Shaping a nanobody against a glyoxalase-family protein

The surface this nanobody covers consists of a helix bearing several charged side chains, neighboring strands with aliphatic and aromatic groups, and loops, one of them strongly acidic. It belongs to a glyoxalase/fosfomycin resistance/dioxygenase domain-containing protein from Candidatus Pelagibacterales. All structures and binding outcomes here are computed estimates, and none has been measured.

Target sequence: MKGFVMIGTNDLESSAKFYDKLLDIIGLKAIYSDNKRIGYAHRDEDDVEFYVTKPANGDVATCGNGTQVSFSTDSREKVNNFHKVGMDIGGKNEGLPGIRPSGGDVYYAYVRDLDGNKICAYTNSEI

Starting nanobody: QVQLVESGGGLVQAGGSLRLSCAASGFTDSLGLLHWYRQAPGKEREWVAAIYWDFDVTHYADSVKGRFTISRDNAKNTVYLQMNSLKPEDTAVYYCNVGELLRPTSVQIYWGQGTQVTVSA

Residues are numbered sequentially along each chain, without an antibody numbering scheme. The binder's first recognition loop, CDR1, lies against a target strand, CDR2 meets the helix, and CDR3 reaches the acidic loop. Each step alters the template, meaning the best binder so far, and is compared with it.

Step 1 changes Val57 to Ala, at a CDR2 position resting against target Lys17. Computed binding goes up, and the variant becomes the template. Alanine still touches Lys17, which now hydrogen-bonds to the backbone of binder Asp56. Binder His59 trades its bond to the target's Asp20 side chain for bonds to that residue's backbone and to Asp24. The smaller side chain may let CDR2 settle better against the helix.

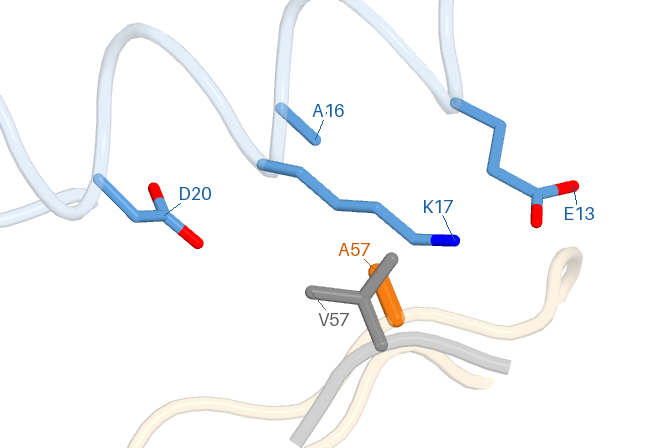
Val57 to Ala, with the old side chain in gray, the new one in orange, and target Glu13, Ala16, Lys17 and Asp20 in blue. Here and below, any dashes link polar atoms that lie close in one sampled model; the description keeps to bonds found in a majority of the models.

Step 2 combines Asp54 to Tyr in CDR2 with Ile109 to Phe in CDR3. The aspartate only grazes target Asp34 and Asn35, as the isoleucine does Ile31 and Asp46. The predicted effect is positive, and both substitutions are kept. Each ring now rests against the residues its predecessor hardly reached. Better filling of space and removal of an acid near target Asp34 are plausible reasons, though the two contributions cannot be separated.

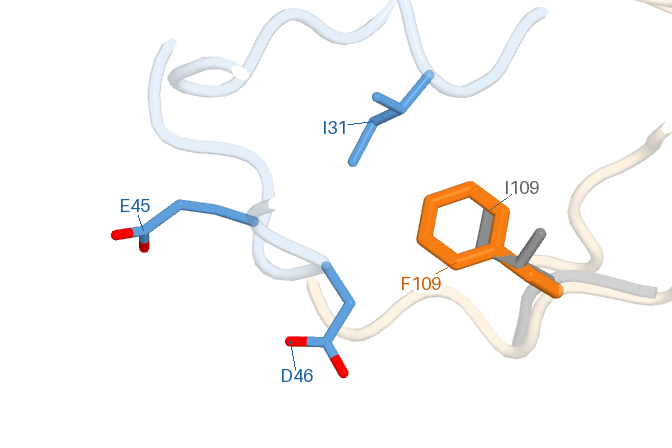
Ile109 to Phe beside target Ile31, Glu45 and Asp46.

Step 3 changes Gly99 to Ser, Thr105 to Val and Val107 to Thr, all in CDR3. Gly99 skims target Ile31 and Tyr32. Thr105 touches target Phe4 and hydrogen-bonds to Asp47 and the Val48 backbone, while Val107 touches target Ile31 and pairs backbones with Asp46. Predicted affinity falls sharply, and the template stands. No reliable binding arrangement emerges, so contacts cannot identify the cause.

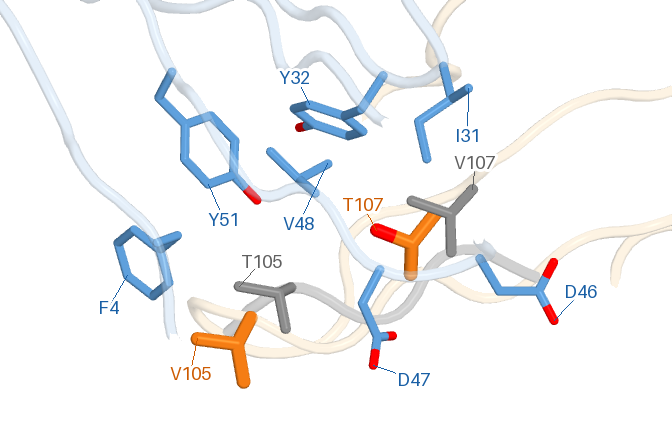
Thr105 to Val and Val107 to Thr, with target Phe4, Ile31, Asp46, Asp47 and Val48.

Step 4 changes Phe55 to Trp, enlarging a CDR2 ring that sits against target Leu12, Glu13, Ala16 and Ile38. The variant underperforms in silico and is set aside. Tryptophan reaches target Asn35 but leaves Ala16, suggesting that the larger ring fits this mostly nonpolar patch less well.

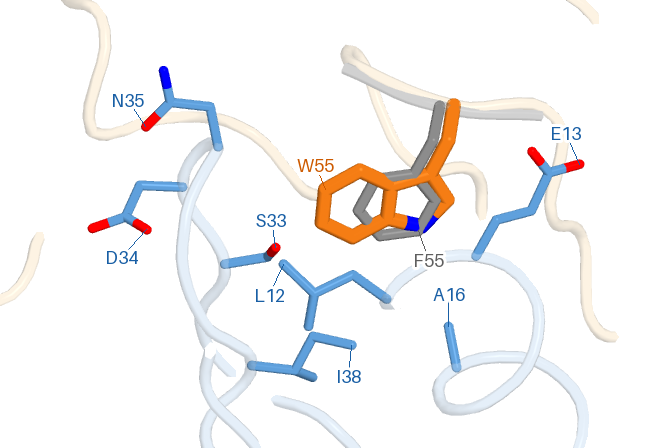
Phe55 to Trp among target Leu12, Glu13, Ala16, Asn35 and Ile38.

Step 5 brings together Ala57 to His and, in CDR3, Arg103 to Trp and Pro104 to Met. Ala57 touches target Lys17, Arg103 lies near the like-charged target Arg37, and Pro104 contacts target Phe4 and Tyr51. Computed binding goes down, so none is retained. Histidine adds contacts with target Ala16 and Asp20, tryptophan finds no steady partner, and methionine keeps proline's contacts. Binder Thr105 loses its bond to target Asp47. Renewed bulk at position 57 may be the cost, which would agree with step 1.

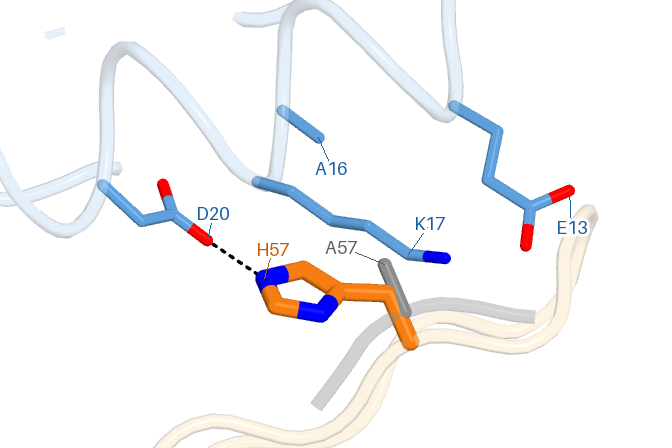
Ala57 to His beside target Ala16, Lys17 and Asp20.

Step 6 changes Gly32 to Ser in CDR1, where the glycine brushes target Ser33, along with Phe55 to Arg at the nonpolar patch and Val107 to Glu over target Ile31. The combination is strongly disfavored by the calculation and is dropped. The complex cannot be modelled with confidence, possibly because two hydrophobic contacts have been handed to charged groups.

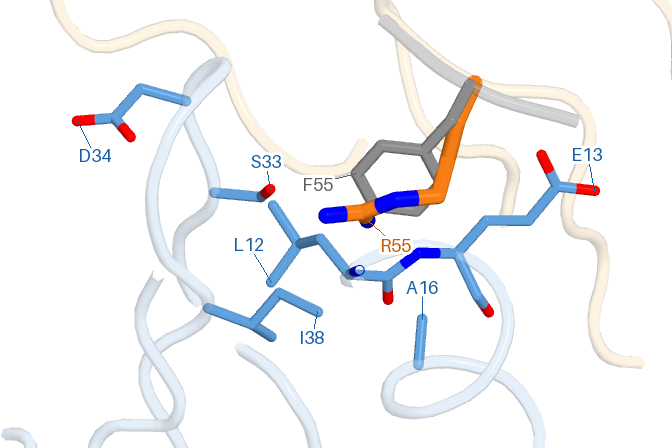
Phe55 to Arg, with the variant laid onto the earlier design's pose, near target Leu12, Glu13, Ala16 and Ile38.

Step 7 pairs Phe55 to Leu, on the same patch, with Thr105 to Asn, replacing the hydrogen-bond partner of target Asp47. Predicted affinity is about the same, and the template stays. Leucine keeps target Leu12 and Glu13 but loses Ala16 and Ile38. Asparagine exchanges the Asp47 bond for another to the target's Val48 backbone. The substitutions may each be neutral, or they may offset one another.

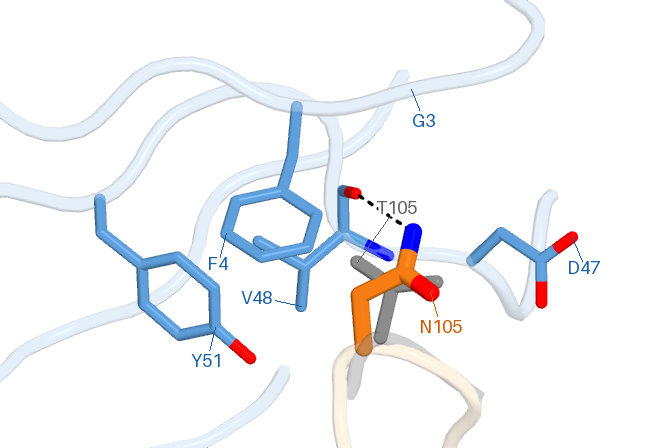
Thr105 to Asn beside target Phe4, Asp47 and Val48.

Step 8 changes His35 to Gln and Phe55 to Arg. The CDR1 histidine hydrogen-bonds to the backbone of target Ala30, while the phenylalanine covers the nonpolar patch. The predicted effect is strongly negative, and neither is kept. There is no dependable structure to inspect. Arg55, shared with step 6, is a reasonable suspect, but the glutamine may also contribute.

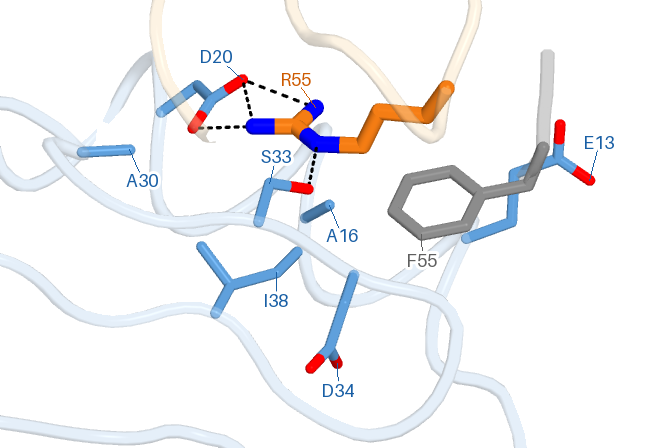
Phe55 to Arg, with target Glu13, Ala16, Asp20 and Ile38.

Step 9 changes Ser106 to Ala, at a CDR3 position in marginal contact with target Asp46 and Asp47. Computed binding hardly moves, and serine remains. Alanine is just as loosely engaged, so the hydroxyl probably contributes little.

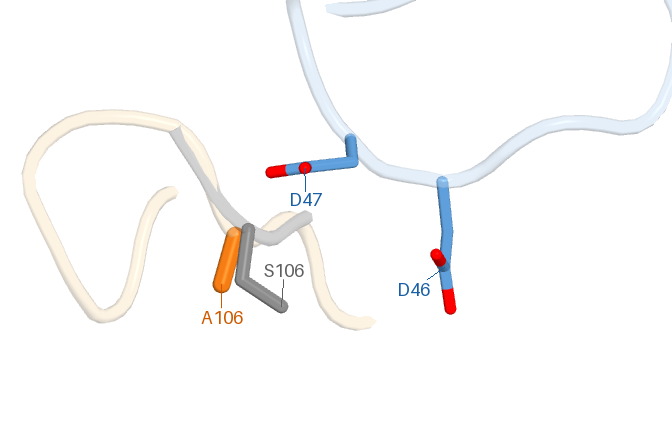
Ser106 to Ala near target Asp46 and Asp47.

Step 10 changes Tyr52 to Arg. This CDR2 tyrosine lies against target Ala16, Asp20, Ser33 and Ile38 and hydrogen-bonds to Asp20. Predicted affinity falls steeply, so tyrosine stays. Arginine forms a salt bridge with Asp20 and a hydrogen bond with Ser33, but abandons Ala16 and Ile38, and binder Phe55 and Ala57 lose contacts too. A charge pair apparently cannot replace a ring that spans helix and strand.

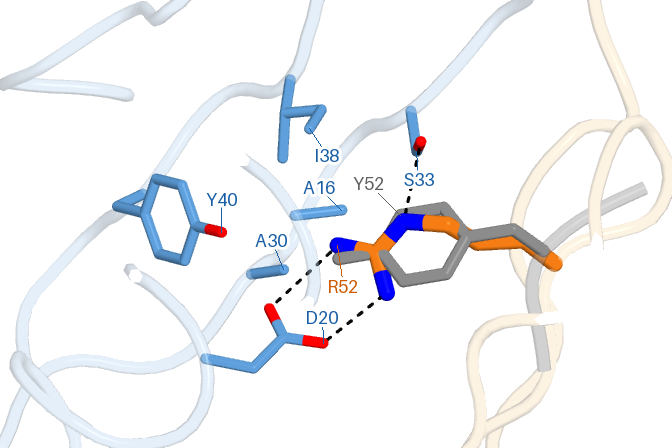
Tyr52 to Arg among target Ala16, Asp20, Ser33 and Ile38.

Step 11 combines Trp53 to Met, Arg103 to Gly and Thr105 to Asn. Trp53 in CDR2 has no lasting target contact, Arg103 is near target Arg37, and Thr105 bonds to target Asp47. The variant outperforms the template in silico and replaces it. Neither Met53 nor Gly103 holds the target, while Asn105 again adds a bond to the target's Val48 backbone. Relief of charge repulsion is a plausible reason, but no substitution can be credited individually.

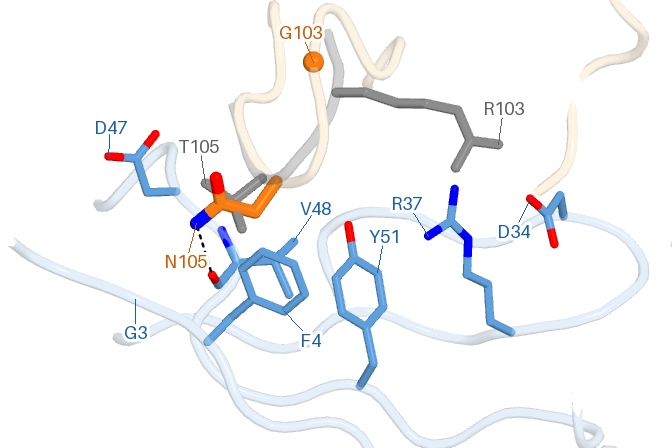
Thr105 to Asn and Arg103 to Gly, with target Phe4, Arg37, Asp47 and Val48.

Step 12 changes Gly32 to Lys, Tyr52 to Phe and Ser106 to Lys. Gly32 and Ser106 lightly touch target Ser33 and the acidic loop, respectively, whereas Tyr52 bonds to target Asp20. Computed binding goes far down, and the set is discarded. Lys32 meets target Ser33 and Asp34, and Lys106 forms salt bridges with target Asp46 and Asp47. Phe52, however, loses target Asp20 and Ala16, and CDR2 releases Lys17. Losing the tyrosine hydroxyl may loosen the hold on the helix, although the lysines could share the blame.

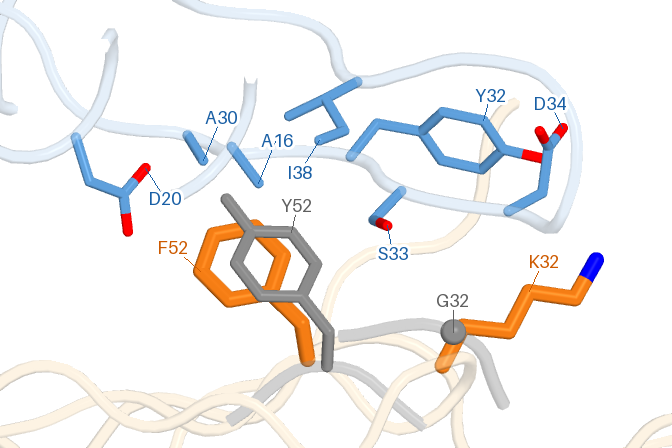
Tyr52 to Phe and Gly32 to Lys, with target Ala16, Asp20, Ser33 and Asp34.

Step 13 changes Phe109 to Arg, replacing the ring against target Ile31 and Asp46. The predicted effect is roughly neutral, and phenylalanine is retained. Arginine still touches Ile31, forms a salt bridge with Asp46 and bonds to the target's Glu45 backbone. These polar contacts seem to be worth about as much as the ring.

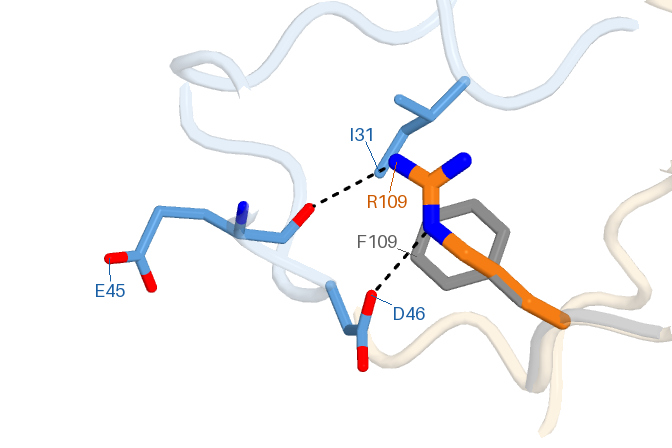
Phe109 to Arg beside target Ile31, Glu45 and Asp46.

Step 14 changes Phe55 to Leu, Asp56 to Trp and Val107 to Tyr. The original residues respectively cover the nonpolar patch, bond through the backbone to target Lys17, and contact target Ile31 and Asp46. The variant underperforms badly in silico and is not adopted. Leucine again covers less of the patch, while tryptophan adds contact with target Glu13. Tyrosine shifts to target Tyr32, Val48 and Tyr51, and CDR3 loses its backbone pairing with both Asp46 and Val48. The large ring probably pulls CDR3 out of alignment.

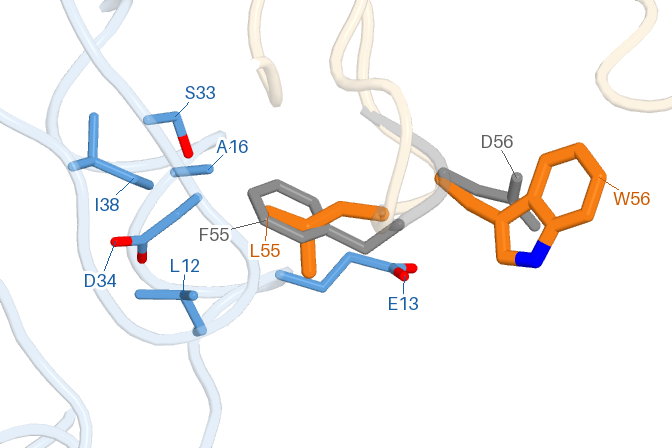
Phe55 to Leu and Asp56 to Trp, with target Leu12, Glu13, Ala16 and Ile38.

Step 15 combines Leu33 to Ile, Leu101 to Trp and Val107 to Glu. Leu33 in CDR1 lies along target Ala30 through Ser33, Leu101 in CDR3 touches target Tyr32, and Val107 covers target Ile31. The calculation strongly disfavors the set, leaving the template unchanged. Trp101 and Glu107 both reach target Tyr51, but positions 33 and 107 lose target Ile31, the backbone bond to Asp46 disappears, and CDR2 sheds contacts. The new interactions seem to come at the expense of the binder's overall seating.

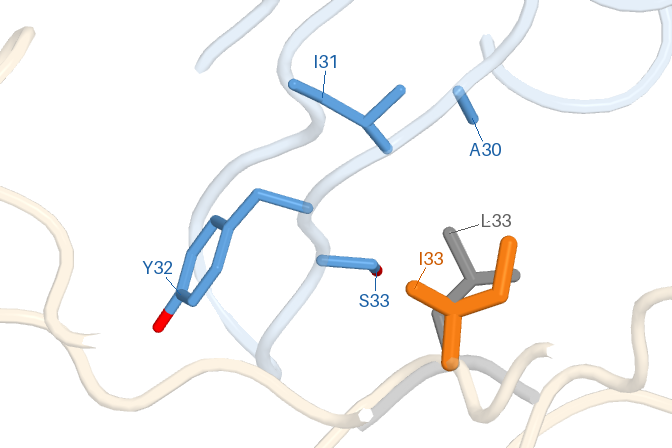
Leu33 to Ile along target Ala30, Ile31, Tyr32 and Ser33.

Step 16 changes Gly99 to Leu, Leu101 to Tyr and Phe109 to Leu, CDR3 positions gathered around target Ile31 and Tyr32. Predicted affinity falls a long way, and the template is kept. The binder's placement is too uncertain to explain the loss, though crowding where glycine stood is one possibility.

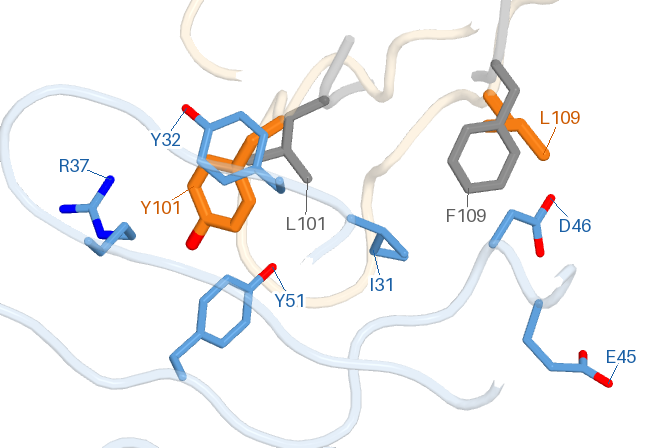
Leu101 to Tyr and Phe109 to Leu, with target Ile31, Tyr32, Arg37 and Asp46.

The best design is therefore that of step 11, carrying Trp53 to Met, Asp54 to Tyr, Val57 to Ala, Arg103 to Gly, Thr105 to Asn and Ile109 to Phe. Its computed binding is far above that of the starting nanobody, and its interface is predicted with confidence.

Final nanobody: QVQLVESGGGLVQAGGSLRLSCAASGFTDSLGLLHWYRQAPGKEREWVAAIYMYFDATHYADSVKGRFTISRDNAKNTVYLQMNSLKPEDTAVYYCNVGELLGPNSVQFYWGQGTQVTVSA

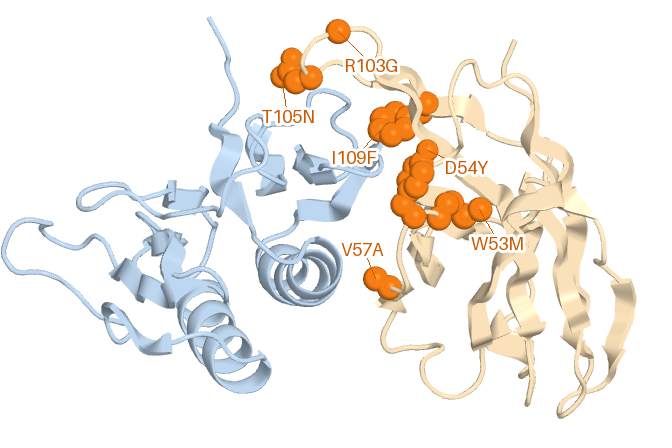
The final complex, with the target pale blue, the binder pale orange and the side chains that differ from the start as orange spheres.

Around the target helix, the predictions favor a binder with tyrosine at 52, supplying both a ring and a bond to target Asp20, phenylalanine at 55 and a small residue at 57. Along the strand, the favored design keeps hydrophobic Leu33, Leu101 and Val107 and the His35 hydrogen bond, with Tyr54 covering the adjoining loop. At the acidic loop, it pairs the backbones of binder residues 105 and 107 with target Val48 and Asp46. Position 109 accepts phenylalanine or arginine, and 106 serine or alanine.

The predictions argue against arginine at 52 and tryptophan at 55. Less directly, through combined substitutions, they also discourage positive charge at 55 or 103, replacing Val107, and enlarging Gly32 or Gly99. On this surface, added salt bridges do not rescue predicted affinity when the existing packing and backbone bonds are lost.